The target is a transcriptional repressor from Eubacteriales, possibly just one domain of it, with this sequence: MEKKQNFSRKREAILETLKATKTHPTAEWVYEQLKPSFPDLSLGTVYRNLGRFKKNGTIITVAVVNGQERYDADVSPHSHFVCTHCGAVLDINMEFLGPEDSAKVSRMLGAKVESHQIVFRGLCAACAAECKTNQGA

The site is a mostly helical surface with adjoining loops. The binder is a 115-residue nanobody (VHH), which starts as: QVQLVESGGALVQPGGSLRLSCAASGFTSSILLARWYRQAPGKEREWVAGMIVSLDIISYEDSVKGRFTISRDDARNTVYLQMNSLKPEDTAVYYCNVLSSYQYWGQGTQVTVSS

Backbone model:
């Protein structure tokens, strides 16, 4: 009984961590945050639960940065920015494409567009400012 | 602007008690994790106690179990660490840490346990 509740609480905690944070974390980061609260938590358990959440549509992978997936529990339409220097993954709370764009793609390909994803890549504000300072701007 | 401000650190004799406070301000999102860390001179910062707020899960590092109690006042948005039966090895700078939309750290409060 207690063991089943702890297992369910681990899953709930993993999901709550993803829902709360805006950093688009890796599996390892989620594990590090929760390990003190669940001393018997394994990284394998975290990966298994993330896989479950991906399969049932509860989360998505929004980027791969340095070979590690970054997750988002906000599956509503929005866009992301990836800093190519520090690896930050930021939300852009704007849709840059509308129904007209999807319809155009559908016509061009003879296909049915069901979704899209936009990712911008570059330097975040902090990294861009550091670059300017180093160039003597 | 999100801020975490620790207070309550002091010099205290072995066996004494202190209550640390961490006042949180400027948060627009729910707090998920509230945690206390400590760092003794020349050592790495170590986790001491933590709370997963939404699940009422509280945990402690083994050396402080039974002596320290983490708690939270929702109305004041403040996290506490009640420290009893203090030992010289508890001497450290104590840091408040909160995970919300991002991870935030306070500046620390010094606790010194000495005769």
């Amino acid at each position: 009984m207690e063991k089943k509740q702890n297992f369910s609480r681990k899953r709930e905690a993993i999901l709550e961590t993803l829902k709360a944070t805006k950093t688009h974390p890796t599996a390892e980061w989620v594990y590090e945050q929760l390990k003190p609260s669940f001393p018997d938590l394994s990284l394998g358990t975290v990966y298994r639960n993330l896989g479950r959440f991906k399969k049932n549509g509860t989360i998505i992978t929004v980027a791969v940065v340095n070979g590690q997936e970054r997750y988002d529990a906000d599956v509503s339409p929005h866009s992301h920015f990836v800093c190519t220097h520090c690896g930050a993954v930021l939300d852009i709370n704007m849709e840059f494409l509308g129904p007209e764009d999807s319809a155009k793609v559908s016509r061009m390909l003879g296909a049915k567009v069901e979704s899209h994803q936009i990712v911008f890549r570059g330097l975040c504000a902090a990294c861009a400012a550091e670059c300017k300072t180093n160039q003597g701007a | 602007q999100v801020q975490l401000v620790e207070s309550g650190g002091a010099l205290v004799q072995p066996g004494g008690s202190l209550r640390l406070s961490c006042a949180a301000s400027g948060f627009t999102s729910s707090i998920l994790l509230a945690r206390w860390y400590r760092q003794a001179p020349g050592k790495e910062r170590e986790w001491v106690a933590g709370m997963i707020v939404s699940l009422d899960i509280i945990s402690y590092e083994d050396s402080v179990k039974g002596r320290f109690t983490i708690s939270r006042d929702d109305a004041r948005n403040t996290v506490y660490l009640q420290m009893n039966s203090l030992k010289p090895e508890d001497t450290a700078v104590y840091y408040c840490n909160v995970l919300s939309s991002y991870q935030y750290w306070g500046q620390g409060t010094q606790v010194t346990v000495s005769s």

On the target, the site comprises R9, E12, A13, E16, T17, A20, W29, Q33, L34, P36 and S37 in helices, and T21, K22, T23 and F38 in loops. Numbering runs sequentially along each chain, without an antibody scheme. Every structure and binding effect here comes from computation rather than measurement. Each candidate is an edit of the incumbent, the best design so far, and is compared with it.

## Candidate 1: S59I

The binder's S59, in CDR2, only grazes target P36 and S37. What does S59I do?

It makes the nanobody less likely to bind, by the model, so the starting design stays. The candidate has no reliable predicted placement, which leaves its contacts unknown. A branched, hydrophobic side chain may be awkward beside the polar target S37.

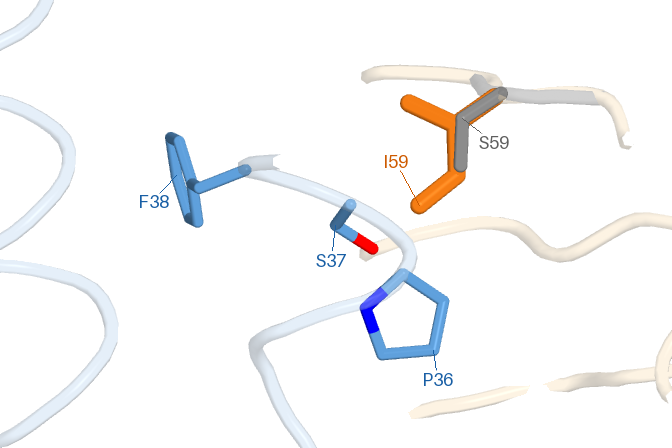
S59I is laid onto the earlier design's pose, with the old side chain gray, the new one orange and target P36, S37 and F38 blue. Here and below, any dashes link polar atoms that lie close in one sampled model; only those that persist from model to model count as bonds in the text.

## Candidate 2: S101G

In CDR3, S101 rests against target K22 and makes hydrogen bonds involving the backbone with T21 and K22. How does S101G fare?

It is a better predicted binder and becomes the incumbent. G101 pairs its backbone with those of target A20 and K22. Elsewhere, binder S54 and S59 gain hydrogen bonds to target E16 and S37, and binder L55 reaches E16, while binder L32 and I52 lose some packing. Glycine's flexibility may let this particular design settle differently against the site.

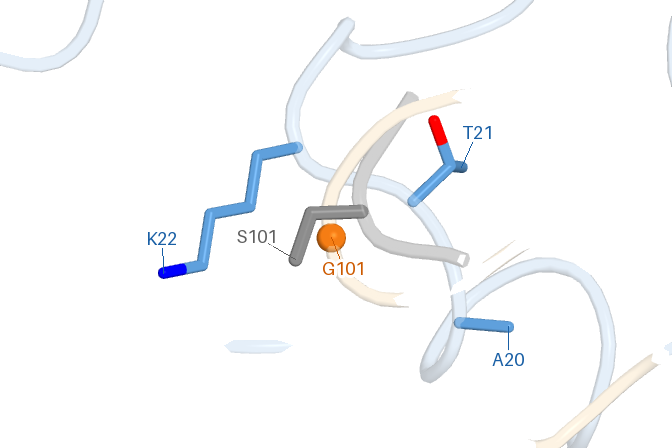
S101G is shown with target A20, T21 and K22.

## Candidate 3: Q103E

Q103 in CDR3 has only marginal contact with target Q33. What comes of adding a negative charge with Q103E?

The model makes this candidate more likely to bind, and the edit is carried forward alongside S101G. E103 has the same faint contact with Q33, so the contacts do not explain the gain.

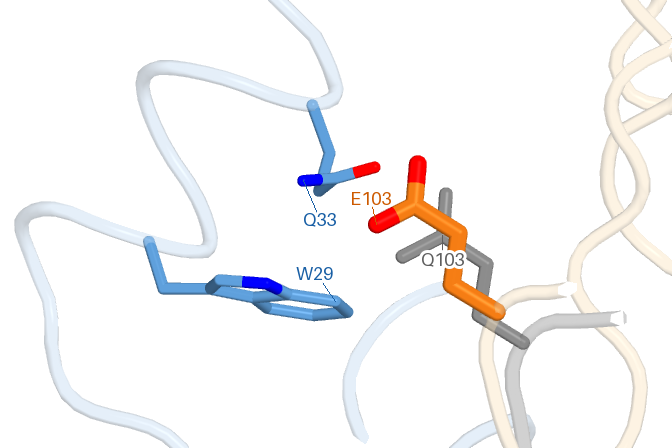
Q103E appears beside target W29 and Q33.

## Candidate 4: G101D

The incumbent's G101 makes backbone hydrogen bonds with target A20, T21 and K22. What happens with G101D?

Predicted binding is about the same, and glycine stays. D101 keeps the bonds to T21 and K22 and leans on K22, but loses the bond to A20. Binder S54 and S59 also lose their hydrogen bonds, while packing shifts elsewhere. The two arrangements may be of similar worth, both retaining the backbone pairing with K22.

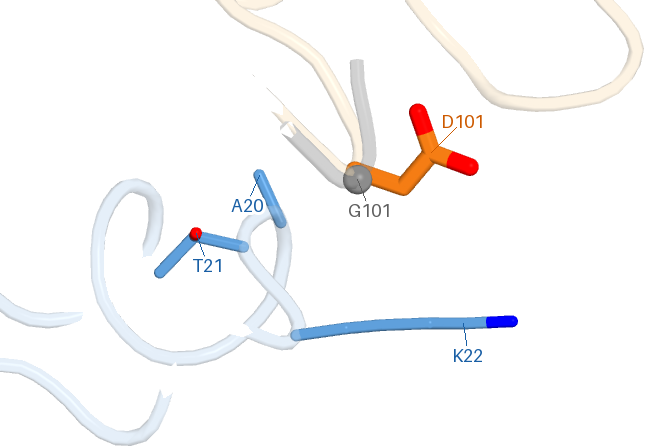
G101D is drawn with target A20, T21 and K22.

## Candidate 5: L99G

L99 in CDR3 lies against target A20 and W29. How does the design respond to L99G?

It becomes a far poorer predicted binder, and the edit is dropped. G99 loses W29 and scarcely reaches A20. Binder G101 also loses its bond to target T21, and binder Y102 its contact with target T23, although CDR1 gains some packing. Leucine probably fills a hydrophobic space and steadies the rest of CDR3.

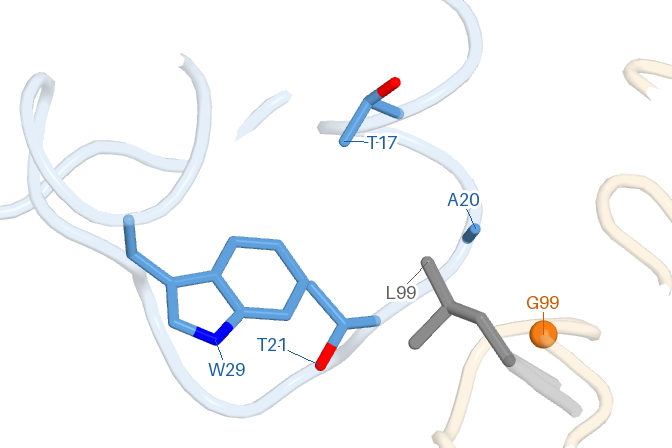
L99G is shown among target T17, A20, T21 and W29.

## Candidate 6: L55M

In CDR2, L55 covers target E12, A13 and E16 and has a backbone hydrogen bond to R9. Where does L55M leave the design?

It is about as likely to bind as before, by the model, so the incumbent stands. M55 lies along target R9, E12 and A13, with a few contacts traded elsewhere. Either hydrophobic side chain can plausibly cover alanine and the carbon stems of its charged neighbours.

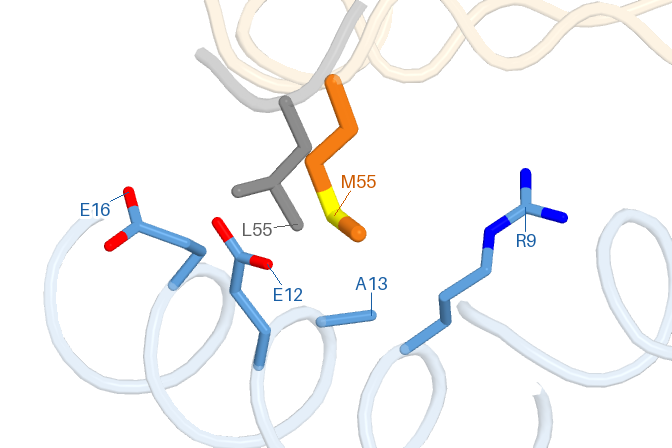
L55M appears with target R9, E12, A13 and E16.

## Candidate 7: L33S

L33 in CDR1 just brushes target T17 and Q33. What is the effect of L33S?

The result is a poorer predicted binder, and leucine is retained. S33 makes no consistent contact with the target. Little direct contact is lost, so leucine may matter more for supporting the binder's own loops.

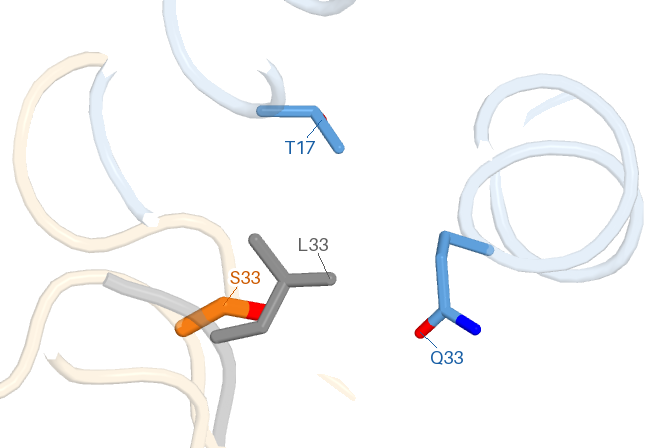
L33S is drawn near target T17 and Q33.

## Candidate 8: L32G

The neighbouring CDR1 residue, L32, sits against target A20. What does L32G bring?

This candidate is more likely to bind, by the model, and the incumbent is now L32G/S101G/Q103E. G32 hardly meets A20, and no new contact accounts for the gain. Removing the bulk may ease crowding or allow a more comfortable loop shape.

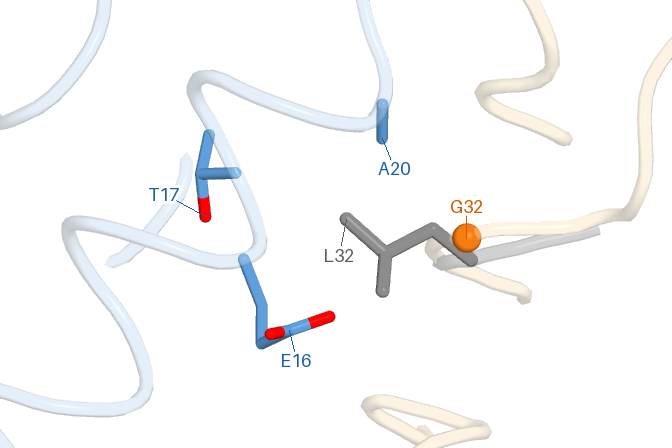
L32G is shown beside target E16, T17 and A20.

## Candidate 9: S59K

Binder S59 now rests on target S37 and hydrogen-bonds to it. How does S59K compare?

The prediction hardly moves, and serine stays. K59 gives up the hydrogen bond but lies against target S37 and F38. A flexible chain with a polar tip may fit where isoleucine does not, though those two edits are made on different incumbents.

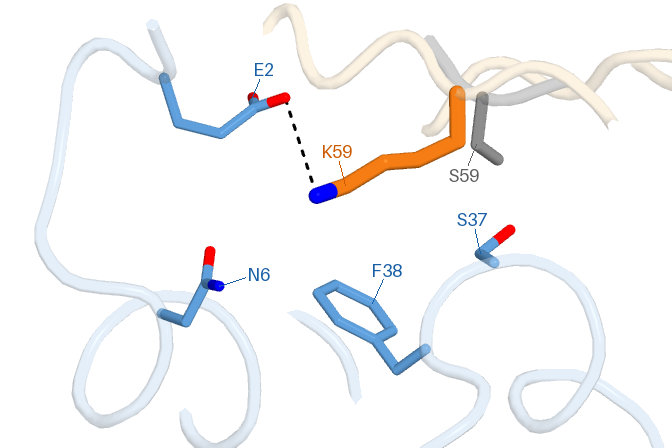
S59K appears with target E2, N6, S37 and F38.

## Candidate 10: S54R

S54 in CDR2 donates a hydrogen bond to target E16. What follows from S54R?

It is neither a better nor a poorer predicted binder, and is not adopted. R54 lies against E16 and forms a salt bridge with it, but also comes close to the positive target K19. Repulsion, or the cost of ordering a long side chain, may offset the attraction.

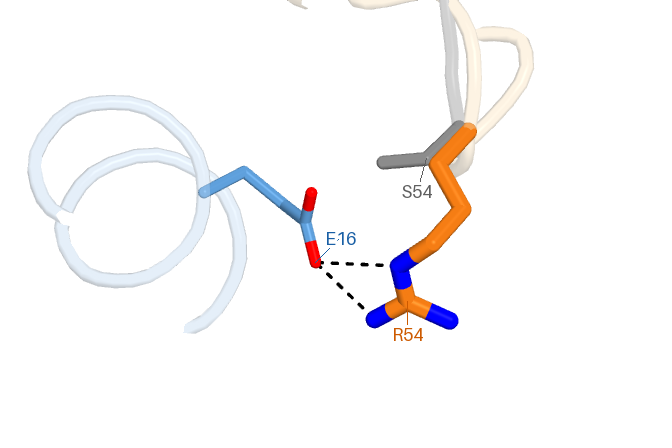
S54R is drawn with target E16.

## Candidate 11: L99Y

Binder L99 still contacts target A20 and W29. What if L99Y puts an aromatic ring there?

By the model, the design is less likely to bind, so leucine remains. Y99 touches the same two residues, and binder L33 gains contact with A20. Since glycine also fares badly, the position seems to depend on size and shape, with tyrosine perhaps too large or rigid.

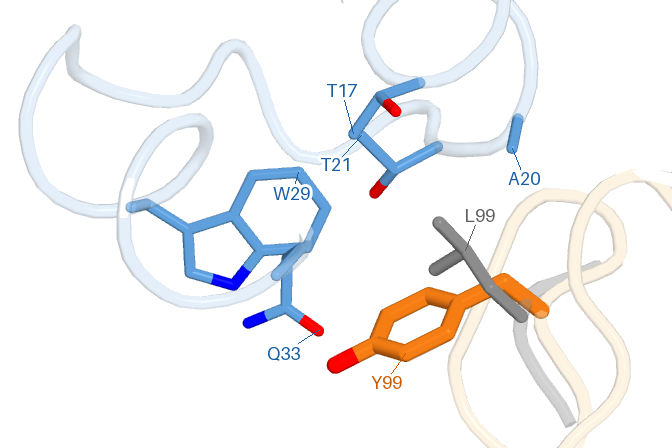
L99Y is shown among target T17, A20, T21, W29 and Q33.

## Candidate 12: S29E

S29 in CDR1 is only just within reach of target K22. How does S29E turn out?

Predicted binding stays level, and the incumbent is unchanged. E29 presses against K22 and makes a salt bridge. If this spot is exposed to water, pairing the charges may do little more than repay the cost of partly dehydrating them.

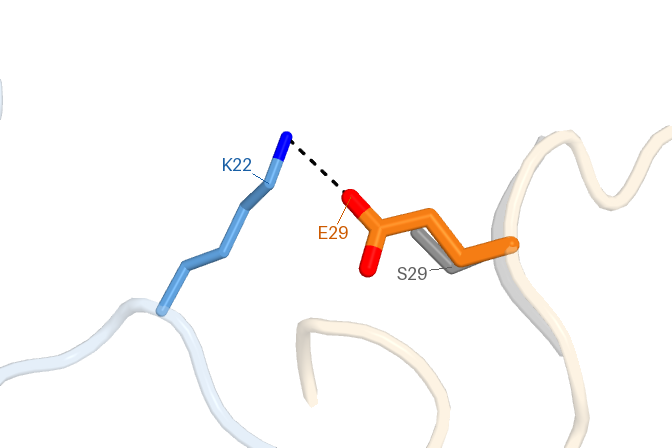
S29E appears beside target K22.

## Candidate 13: S54E

Binder S54 has its hydrogen bond to target E16. What does the acidic edit S54E do?

It gives a comparable predicted binder, and serine is kept. E54 touches E16 without the hydrogen bond. With serine, arginine and glutamate all faring alike, charge here seems to count for little, perhaps because the tips of the long side chains can stay in water.

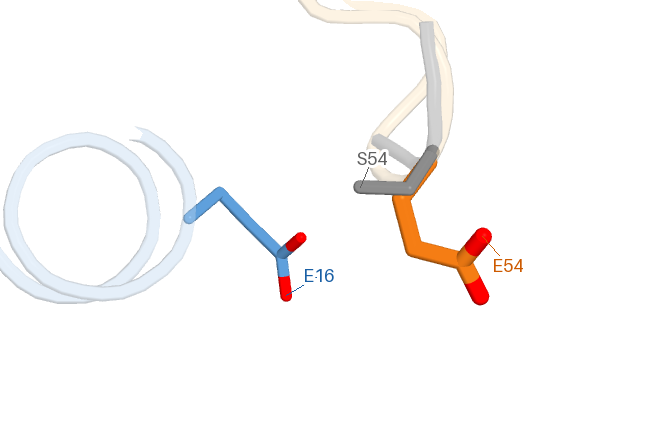
S54E is shown with target E16.

## Candidate 14: L55V

Binder L55 spans target E12, A13 and E16. What happens when L55V shortens it?

The model finds the candidate about equally likely to bind, and leucine stays. V55 keeps only the contact with E16. Taken with the methionine result, this suggests that the exact coverage of this stretch of helix matters little.

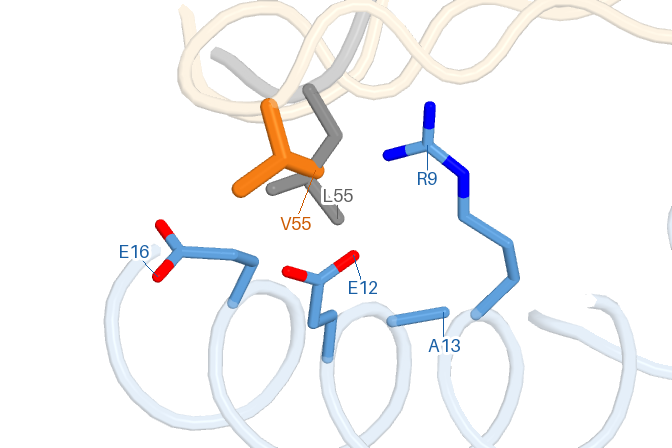
L55V is drawn with target R9, E12, A13 and E16.

## Candidate 15: G101S

Binder G101 holds its backbone hydrogen bonds with target A20, T21 and K22. What comes of restoring the original residue with G101S?

There is no appreciable change in predicted binding, so glycine remains. S101 keeps all those bonds and also rests on K22. Serine lacks the A20 bond in the starting design but makes it here. Glycine's earlier advantage may therefore depend on the surrounding sequence, which now includes L32G/Q103E.

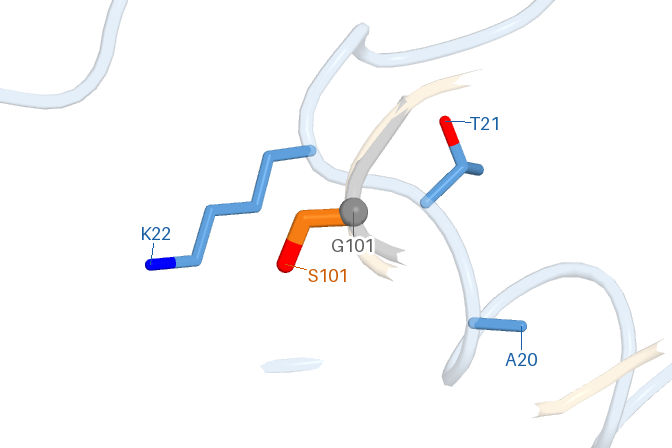
G101S appears with target A20, T21 and K22.

## Candidate 16: I57Q

I57 in CDR2 nestles against target R9 and F38. How does the polar edit I57Q fare?

It is about as good a predicted binder as the incumbent, which stays. Q57 loses F38 but keeps contact with R9 and adds a hydrogen bond to it. That bond may compensate, or the F38 contact may contribute little.

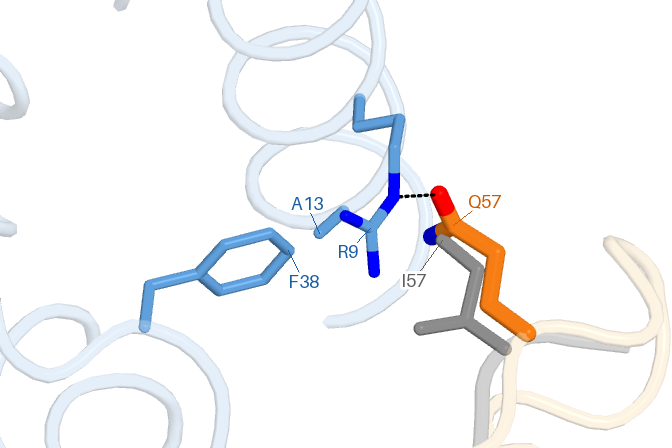
I57Q is shown near target R9, A13 and F38.

## Candidate 17: Y102L

Y102 in CDR3 lies across target K22 and T23. What is the result of Y102L?

The modelled likelihood of binding is much the same, and tyrosine is retained. L102 makes only glancing contact with target A20 and T23. The ring's packing appears dispensable, possibly because nearby backbone bonds hold this target loop.

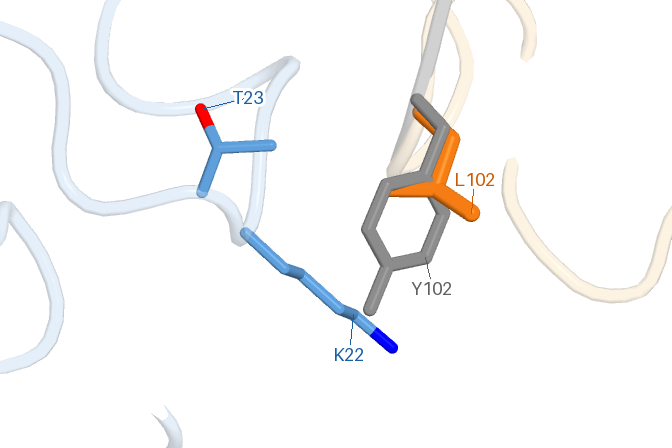
Y102L is drawn beside target K22 and T23.

## Candidate 18: I57T

Binder I57 remains against target R9 and F38. What does the smaller side chain of I57T do?

It leaves predicted binding essentially where it is, and isoleucine stays. T57 retains just a faint contact with F38. Both glutamine and threonine are tolerated, which suggests that isoleucine's packing is a minor part of the interface.

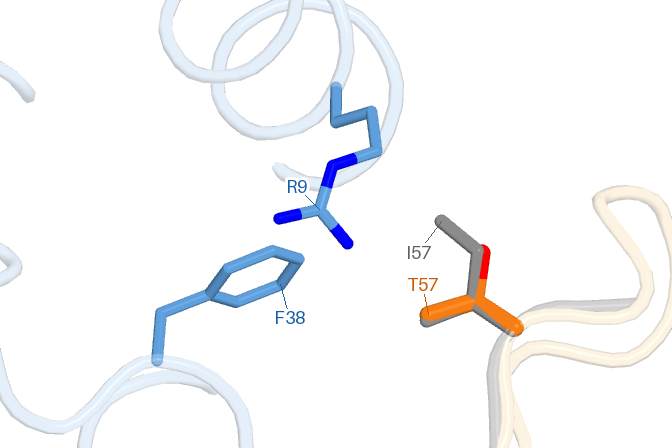
I57T appears with target R9 and F38.

## Which design comes out ahead?

L32G/S101G/Q103E is the overall best, a far better predicted binder than the starting design, with a confidently modelled interface. Its sequence is: QVQLVESGGALVQPGGSLRLSCAASGFTSSIGLARWYRQAPGKEREWVAGMIVSLDIISYEDSVKGRFTISRDDARNTVYLQMNSLKPEDTAVYYCNVLSGYEYWGQGTQVTVSS

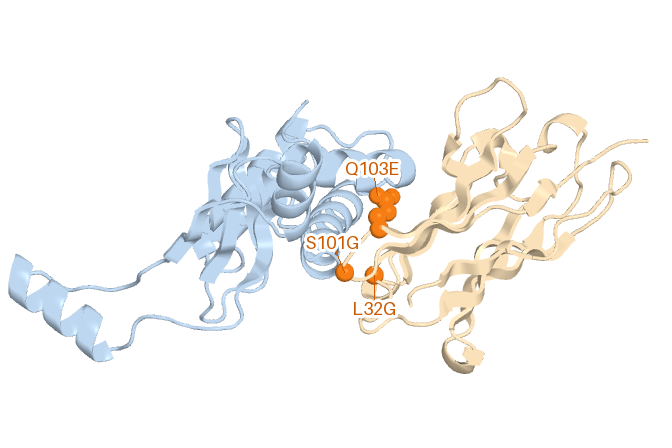
The whole final complex shows the target in pale blue, the binder in pale orange and the side chains that differ from the start as orange spheres.

## What does this target want from a binder?

The predictions favor a medium-sized hydrophobic side chain at binder position 99, against target A20 and W29. Leucine suits it, while tyrosine is poorer and glycine far poorer. Nearby, binder position 101 pairs with the backbone of target K22 whether it holds glycine, serine or aspartate. Glycine helps in the starting design and is matched by the others in later ones. The predictions also favor glycine at binder position 32, leucine at 33 and glutamate at 103, although none has much direct contact with the target.

CDR2 covers the target from R9 to E16 and around S37 and F38, and it is more forgiving. Binder position 54 accepts either charge, 55 accepts several hydrophobic side chains, and 57 accepts polar ones. In CDR3, position 102 takes leucine as well as tyrosine. Binder R35 hydrogen-bonds to target Q33, and framework W47 rests on target P36 and S37, but neither is edited, so their importance is untested.

By the model, the things to avoid are removing or enlarging the side chain of binder L99, replacing L33 with serine, and putting isoleucine at position 59. Added salt bridges to target E16 or K22 bring no predicted gain.